# Designing a minibinder against a thioesterase

The target is a thioesterase from unclassified Acidobacteriota, possibly a single domain of it: MGEEMFNCSTRIRVRYGETDKMGVAHHGAMVTWLEVGRVEWCRAVGVPYSEVEAAGFNMAVAELTVRYMKPIFFDEKITIETVAEKFTARLARFSYRIFNSKQELAVVGSTRHLVVGKTLIRTSLSPELMTRFRRVLEQDA

The starting binder has 63 residues: QAFAEMTFFKGNDITLRFRGPFLPLGRNYEIFLQLLEIADKAYRGEFTEEDKKRFEELARQLQ

Here is the predicted structure of the unmutated complex.
């Protein structure tokens, strides 16, 4: 299960609120950028995360690893590349690479998620949602 | 088993690793946000012995 599933590339521009007084992006912003990548991954697969939530599910973060290697500054255009390392009805793992405006690798991250219902109890995504995800993930793999 | 770990590399290159269920607006999430603030100091090269003690104390509170 080490094969990457469906790479999604997203570009965003760094905002003032995402930086400290030195103009350098803070770690909280970088973690939020991982979420941006993950949400856009879901959209690109054809199952927007809002539809997952509307169906009564959430993917709660159980593990997060992030390595900050190069600074990212206010007003840079950055590229977030997101891939699923594993995606099942009960859990998901994502890896992320964030490139600065010079296309240098600045941030590497990974997250592990557990599927939960509205009461935050562990559950499985519905068969209908899983069919939609698999349609793309298995064709792209 | 919940934990938090910060590893230093050359320069200000650091790795943060968190484990535990991060329920929205839960205790672990609030601790996680505070650990991120300490990581910001470390990335800026401003990490002190007091910050190290603070990080360890917060990590012990993870559930």
């Amino acid at each position: 299960m080490g094969e990457e599933m469906f790479n999604c590339s997203t570009r965003i521009r760094v905002r003032y609120g995402e930086t400290d007084k030195m103009g350098v992006a803070h770690h909280g912003a970088m973690v939020t950028w991982l979420e941006v990548g993950r949400v856009e991954w879901c959209r690109a697969v054809g199952v927007p995360y809002s539809e997952v939530e509307a169906a009564g599910f959430n993917m709660a973060v159980a593990e997060l690893t992030v390595r900050y290697m190069k600074p990212i500054f206010f007003d840079e255009k950055i590229t977030i590349e997101t891939v699923a390392e594993k995606f099942t009805a009960r859990l998901a793992r994502f890896s992320y690479r964030i490139f600065n405006s010079k296309q240098e690798l600045a941030v590497v991250g990974s997250t592990r998620h557990l599927v939960v219902g509205k009461t935050l109890i562990r559950t499985s995504l519905s068969p209908e949602l899983m069919t939609r995800f698999r349609r793309v993930l298995e064709q792209d793999a | 088993q919940a934990f938090a770990e910060m590893t230093f590399f050359k320069g200000n290159d650091i790795t943060l690793r968190f484990r535990g269920p991060f329920l929205p607006l839960g205790r672990n999430y609030e601790i996680f946000l505070q650990l991120l603030e300490i990581a910001d100091k470390a990335y800026r090269g401003e990490f002190t012995e007091e910050d190290k003690k603070r990080f360890e104390e917060l990590a012990r509170q993870l559930q």

The site centres on the target's strand from V61 to Y68, flanked by a helix carrying H27, G28 and V31 and by loops that include M69 and P71. The binder's second strand pairs with the target's strand through backbone hydrogen bonds, while its first helix lies against H27 and V31. Every structure and change in binding described here is computed, not measured.

## The helix tip and the strand beside it

In the Y43F variant, predicted recognition of the target is better than at the start. Binder residue 43, on the first helix, loses its hydroxyl but still rests on the target's H27, Y68 and P71. The binder's L36 also reaches H27, though the contacts offer no clear cause for the gain. This becomes the best design so far, the base for further edits and comparisons.

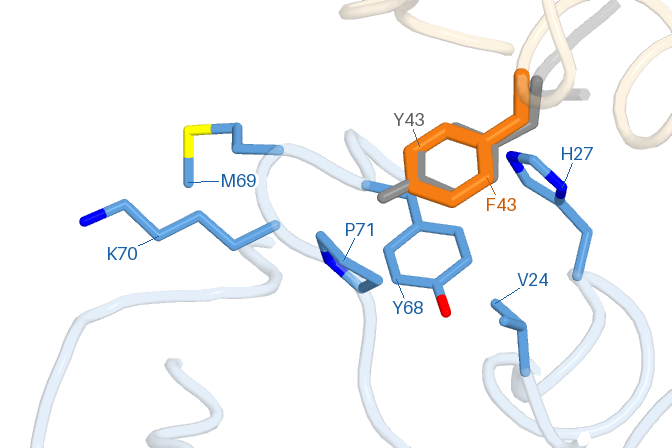
Y43F near the target's H27, Y68 and P71, with the old side chain gray, the new one orange and target residues blue. Only one of the repeated predictions is pictured each time, with dashes for its possible hydrogen bonds; only those that persist from model to model count as bonds in the text.

F9H+L16I is predicted to improve binding. The binder's loop residue 9 still lies against the target's R67, and strand residue 16 keeps its backbone hydrogen bond to V66. The binder's D40 adds packing on H27. Neither edit can be credited alone, and both are carried forward.

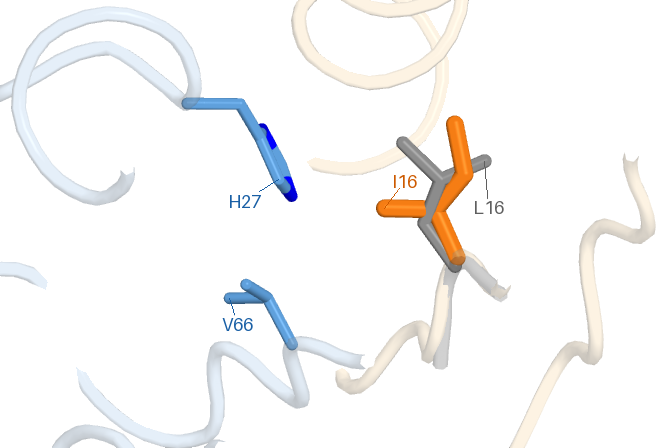
L16I with the target's H27 and V66.

For I14L, the computed direction of binding is downward, and the edit is dropped. The binder's I14 touches the target's H27 and pairs its backbone with Y68. Leucine keeps only the pairing, although the binder's D13 gains contact with R67. Moving the side-chain branch outward may suit this strand position less well.

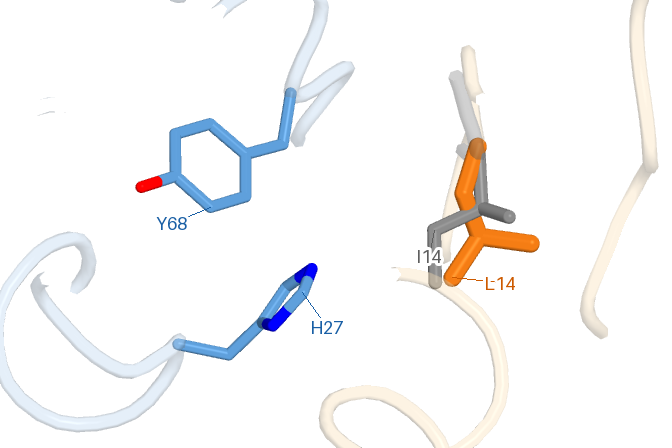
I14L with the target's H27 and Y68.

In the T15I variant, the binder's modelled hold on the target is much weaker, and no reliable bound arrangement emerges. The binder's T15 sits on the strand against the target's R67. Isoleucine is similarly branched but larger and lacks the hydroxyl, so this spot may need something small or polar. T15 stays.

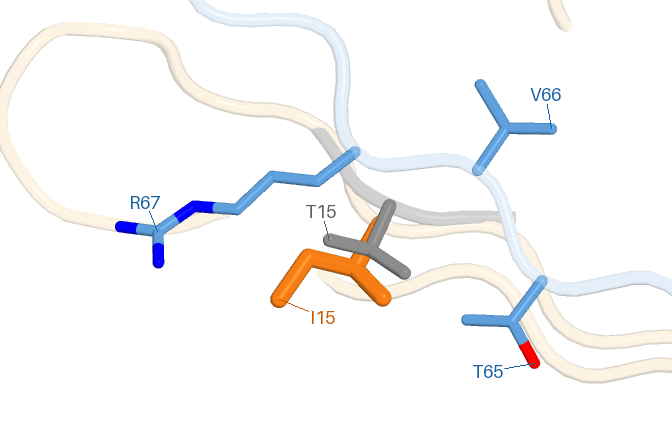
T15I with the target's T65, V66 and R67.

## The loops and the paired strand

In the N12F variant, predicted recognition is poorer. The binder's N12, in a loop, only grazes the target's Y68, and phenylalanine finds no lasting partner. The binder's D40 also loses its packing on H27. The ring plausibly adds exposed nonpolar surface for no return, and it is not kept.

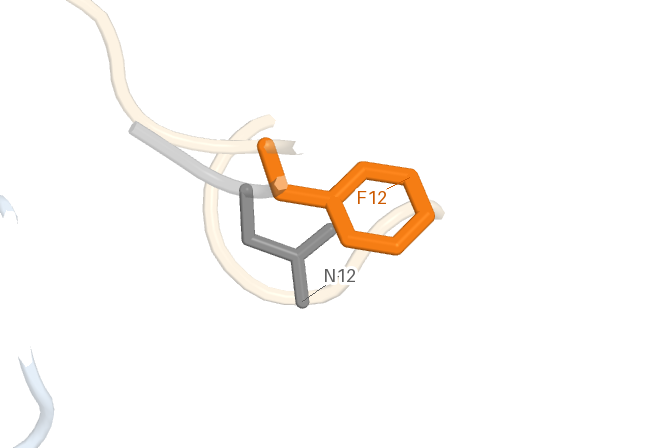
N12F, with no target residue close enough to be drawn.

D13W+F22N+D40T+F43W is expected to impair binding severely, and the complex cannot be placed with confidence. The candidate replaces several interacting binder residues at once. D13 forms a salt bridge with the target's R67, F22 pairs with and rests on V61, D40 hydrogen-bonds to H27, and F43 lies on H27, Y68 and P71. Any of these edits could be responsible, and all are discarded.

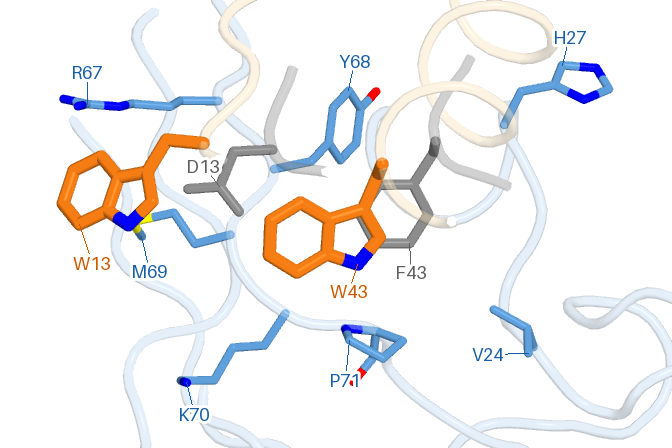
F43W and D13W near the target's H27, R67, Y68, M69 and P71.

With I14V+I16L+P24R+L25Q, computed binding moves upward. The binder's V14 only brushes the target, giving up the H27 packing and the hydrogen bond to Y68, while the restored L16 still pairs with V66. In the loop, R24 forms a salt bridge with the target's E35, which proline could not, and Q25 stays free like the leucine before it. The binder's L23 and L36 also gain contact with A60 and V31, respectively. The new charge pair may help, but it is not tested alone. All four edits enter the best design so far.

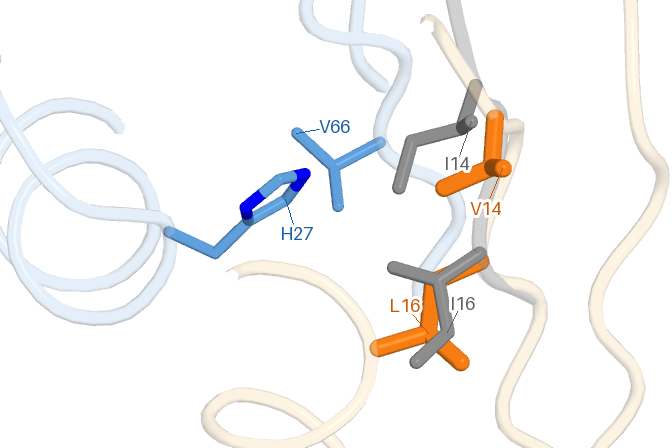
I14V and I16L with the target's H27 and V66.

## The strand and helix together

In the R19L+F43Y variant, the predicted hold is weaker. Leucine at binder position 19 removes a positive charge near the target's R112 and rests on E63, but tyrosine at 43 loses touch with P71. The binder's L23 also leaves A60, and D40 no longer packs on H27. The pair is not kept.

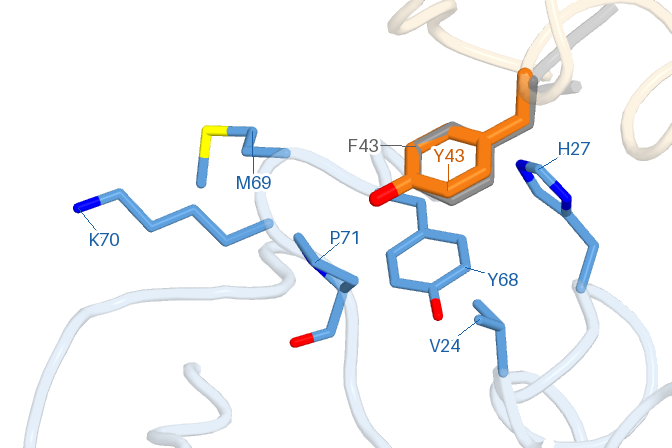
F43Y near the target's H27, Y68 and P71.

In the variant with F43Y alone, modelled recognition is essentially intact. The ring again keeps the target's H27 and Y68 and loses P71, while the binder's V14 pairs with Y68 and L23 reaches V116. The hydroxyl thus matters little in this background, which suggests that R19L contributed to the previous decline. F43 stays.

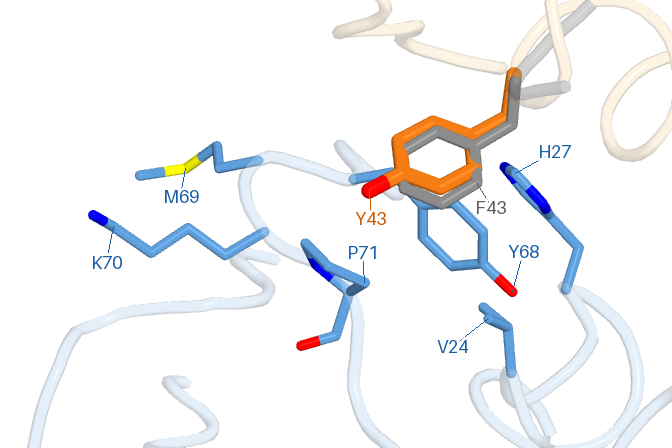
F43Y with the target's V24, H27, Y68 and P71.

L16V+R17E+L23F+D40N is predicted to impair binding. The binder's V16 still pairs with the target's V66, and F23 touches A60 and L120 as leucine did. Reversing the charge at 17 removes a salt bridge to E63, and N40 keeps a hydrogen bond to H27 but loses the one to its backbone, along with the packing on H26 and H27. These losses may outweigh new contacts from the binder's F43 to M69 and K70 and from R44 to D20. Nothing is carried forward.

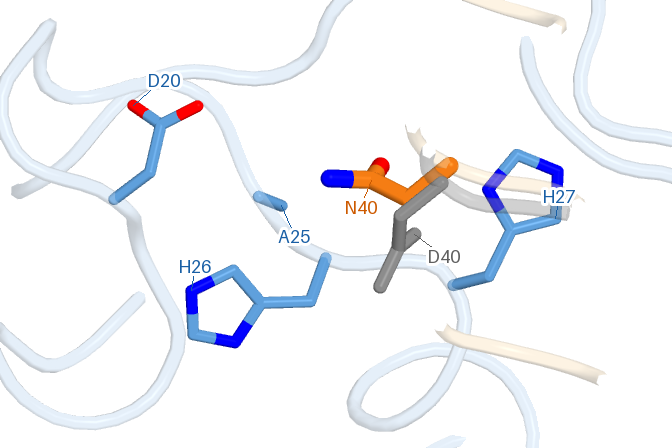
D40N with the target's D20, A25, H26 and H27.

For L16V+R19A, computed binding shows no clear movement either way. The binder's V16 preserves the backbone bond to the target's V66, and A19 touches E63 without placing a charge near R112. The binder's L36 loses V31, and D40 loses its packing on H27. The edits may each be harmless or may offset one another, and neither is adopted.

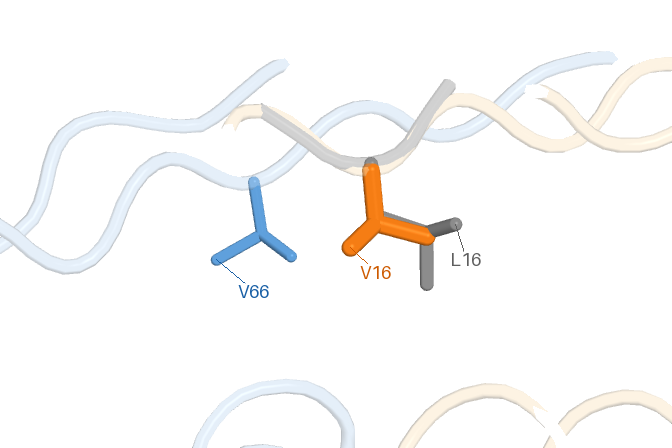
L16V with the target's V66.

In the G20I variant, the binder's predicted hold is stronger. Binder residue 20 makes the same backbone bond to the target's A62, so the differences lie elsewhere. The binder's L16 now packs on H27 and V66, F18 packs on L64, and R19 no longer sits close to R112, though F22 and L23 lose their packing on V61 and A60. Isoleucine favors strand geometry far more than flexible glycine does, and may steady the paired edge. This is the new best design so far.

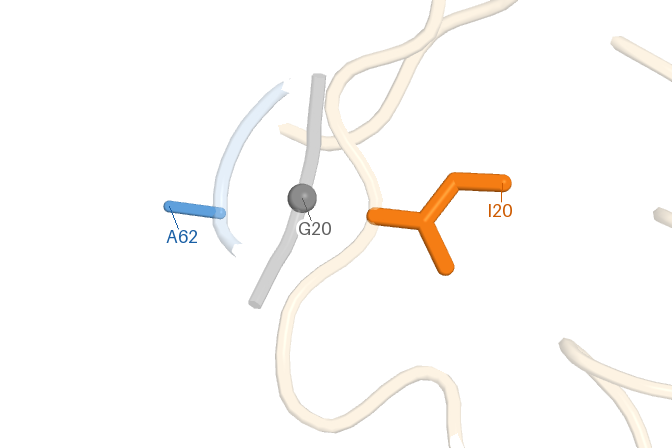
G20I with the target's A62.

In the L16D variant, predicted recognition is far poorer, with no dependable placement on the target. The binder's L16 nestles against the target's H27 and V66. Aspartate would bring a charge into that sheltered spot and is also a poor strand former, a likely contrast with leucine, isoleucine and valine. L16 stays.

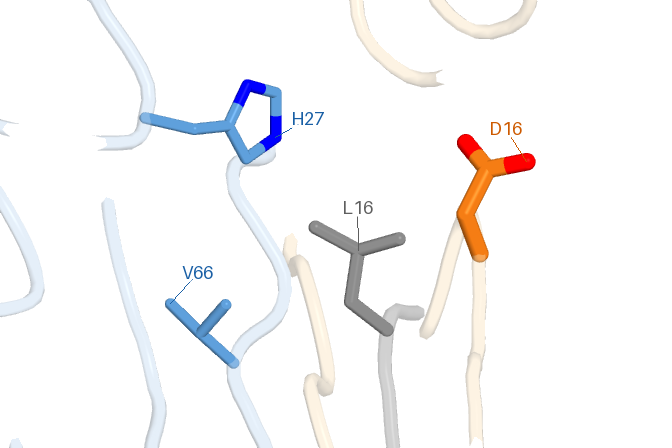
L16D laid onto the earlier design's pose, with the target's H27 and V66.

## Around the target's H27 and R67

A39L+F43V is expected to impair binding greatly. On the binder's helix, L39 touches the target's H27 as alanine did, but V43 keeps only Y68, losing V24 and P71. The binder's L16 also loses its packing on H27 and V66, despite added contacts from residues 13 to 15 with R67 and Y68. Crowding at 39 or a gap at 43 could explain the result, and both edits are dropped.

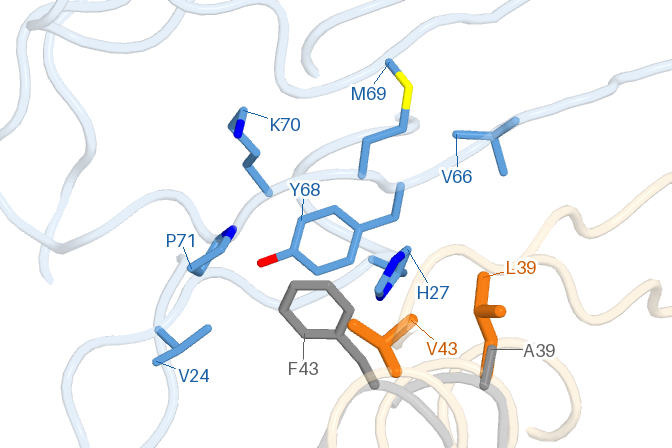
F43V and A39L near the target's V24, H27, V66, Y68 and P71.

With H9Y+D13Q, computed binding turns sharply downward, and no convincing complex is found. The binder's H9 rests on the target's R67, while D13 forms a salt bridge with R67 and touches M69. Neutral glutamine cannot reproduce that charge pair, though the larger tyrosine may share the blame. Neither is kept.

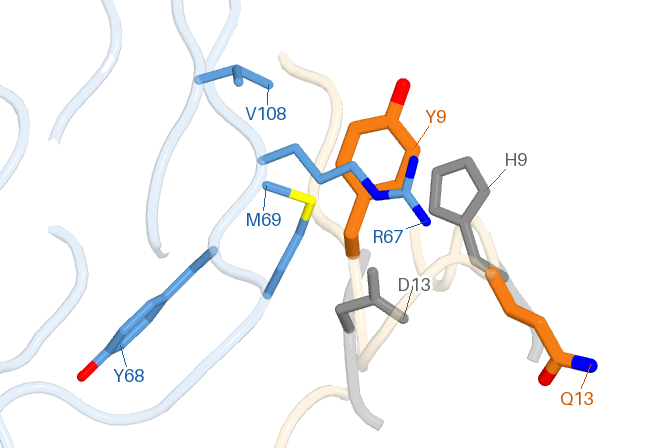
H9Y and D13Q laid onto the earlier design's pose, near the target's R67, Y68 and M69.

In the L36F variant, the modelled hold is weaker. The binder's L36 touches the target's H27, and phenylalanine extends this to G28 and V31. Further along the helix, F43 trades V24 for H27. The bulkier ring may shift how the helix sits, so extra contact need not mean a better fit. L36 stays.

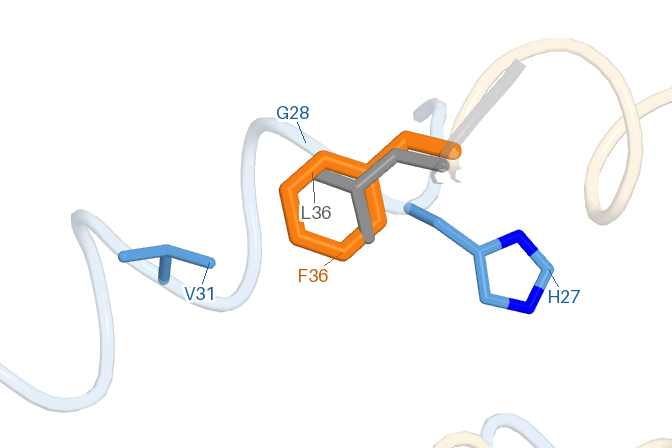
L36F with the target's H27, G28 and V31.

In the L16Y+R17K+R19A+R44E variant, predicted recognition is much poorer. The binder's Y16 keeps the target's H27 and the backbone bond to V66 but no longer packs on V66. K17 gains a salt bridge to E63 as A19 gives one up, and E44 puts a negative charge near the target's D20. The binder's D13, F32 and F43 lose M69, L64 and V24, respectively. Poor fit and repulsion are both plausible causes, and the candidate is discarded.

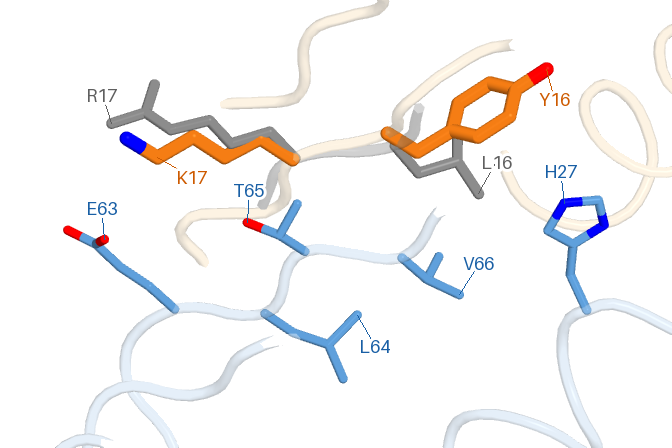
L16Y and R17K with the target's H27, E63, L64, T65 and V66.

## The whole interface

The best design overall is the G20I candidate, which carries F9H+I14V+G20I+P24R+L25Q+Y43F relative to the start. It is predicted to bind far better than the starting design, with a confidently modelled interface.

Its sequence is: QAFAEMTFHKGNDVTLRFRIPFLRQGRNYEIFLQLLEIADKAFRGEFTEEDKKRFEELARQLQ

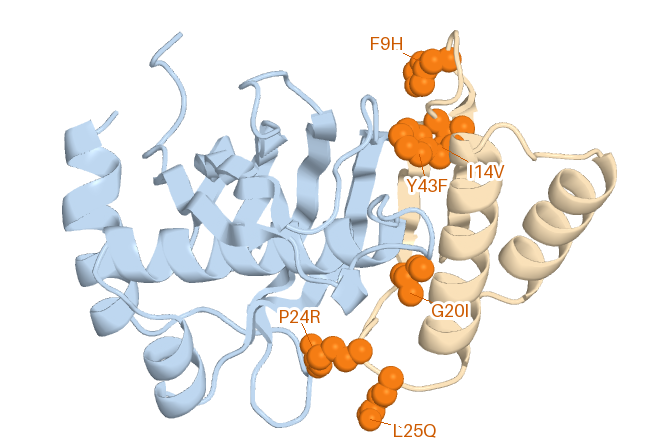
The final complex, with the target pale blue, the binder pale orange and side chains that differ from the start as orange spheres.

The predictions favor a binder strand paired with the target's A62, L64 and V66. That means a strand-forming isoleucine at binder position 20, phenylalanine at 18 against L64, and a medium aliphatic side chain at 16 against H27 and V66. The best design also keeps T15 and complements the target's charges, with D13 at R67 and R19 at E63, while F22 covers V116 and L120.

On the binder's helix, the favored arrangement surrounds the target's H27 with L36, a small A39 and a hydrogen-bonding D40. F32 covers V31 and L64, and phenylalanine or tyrosine at 43 lies against Y68.

The predictions argue against aspartate at binder position 16, isoleucine at 15, leucine at 14, and phenylalanine at 12 or 36. Less certainly, since these edits come only in combinations, they discourage neutralizing D13, replacing D40, enlarging A39, shrinking F43 or placing an acid near the target's D20.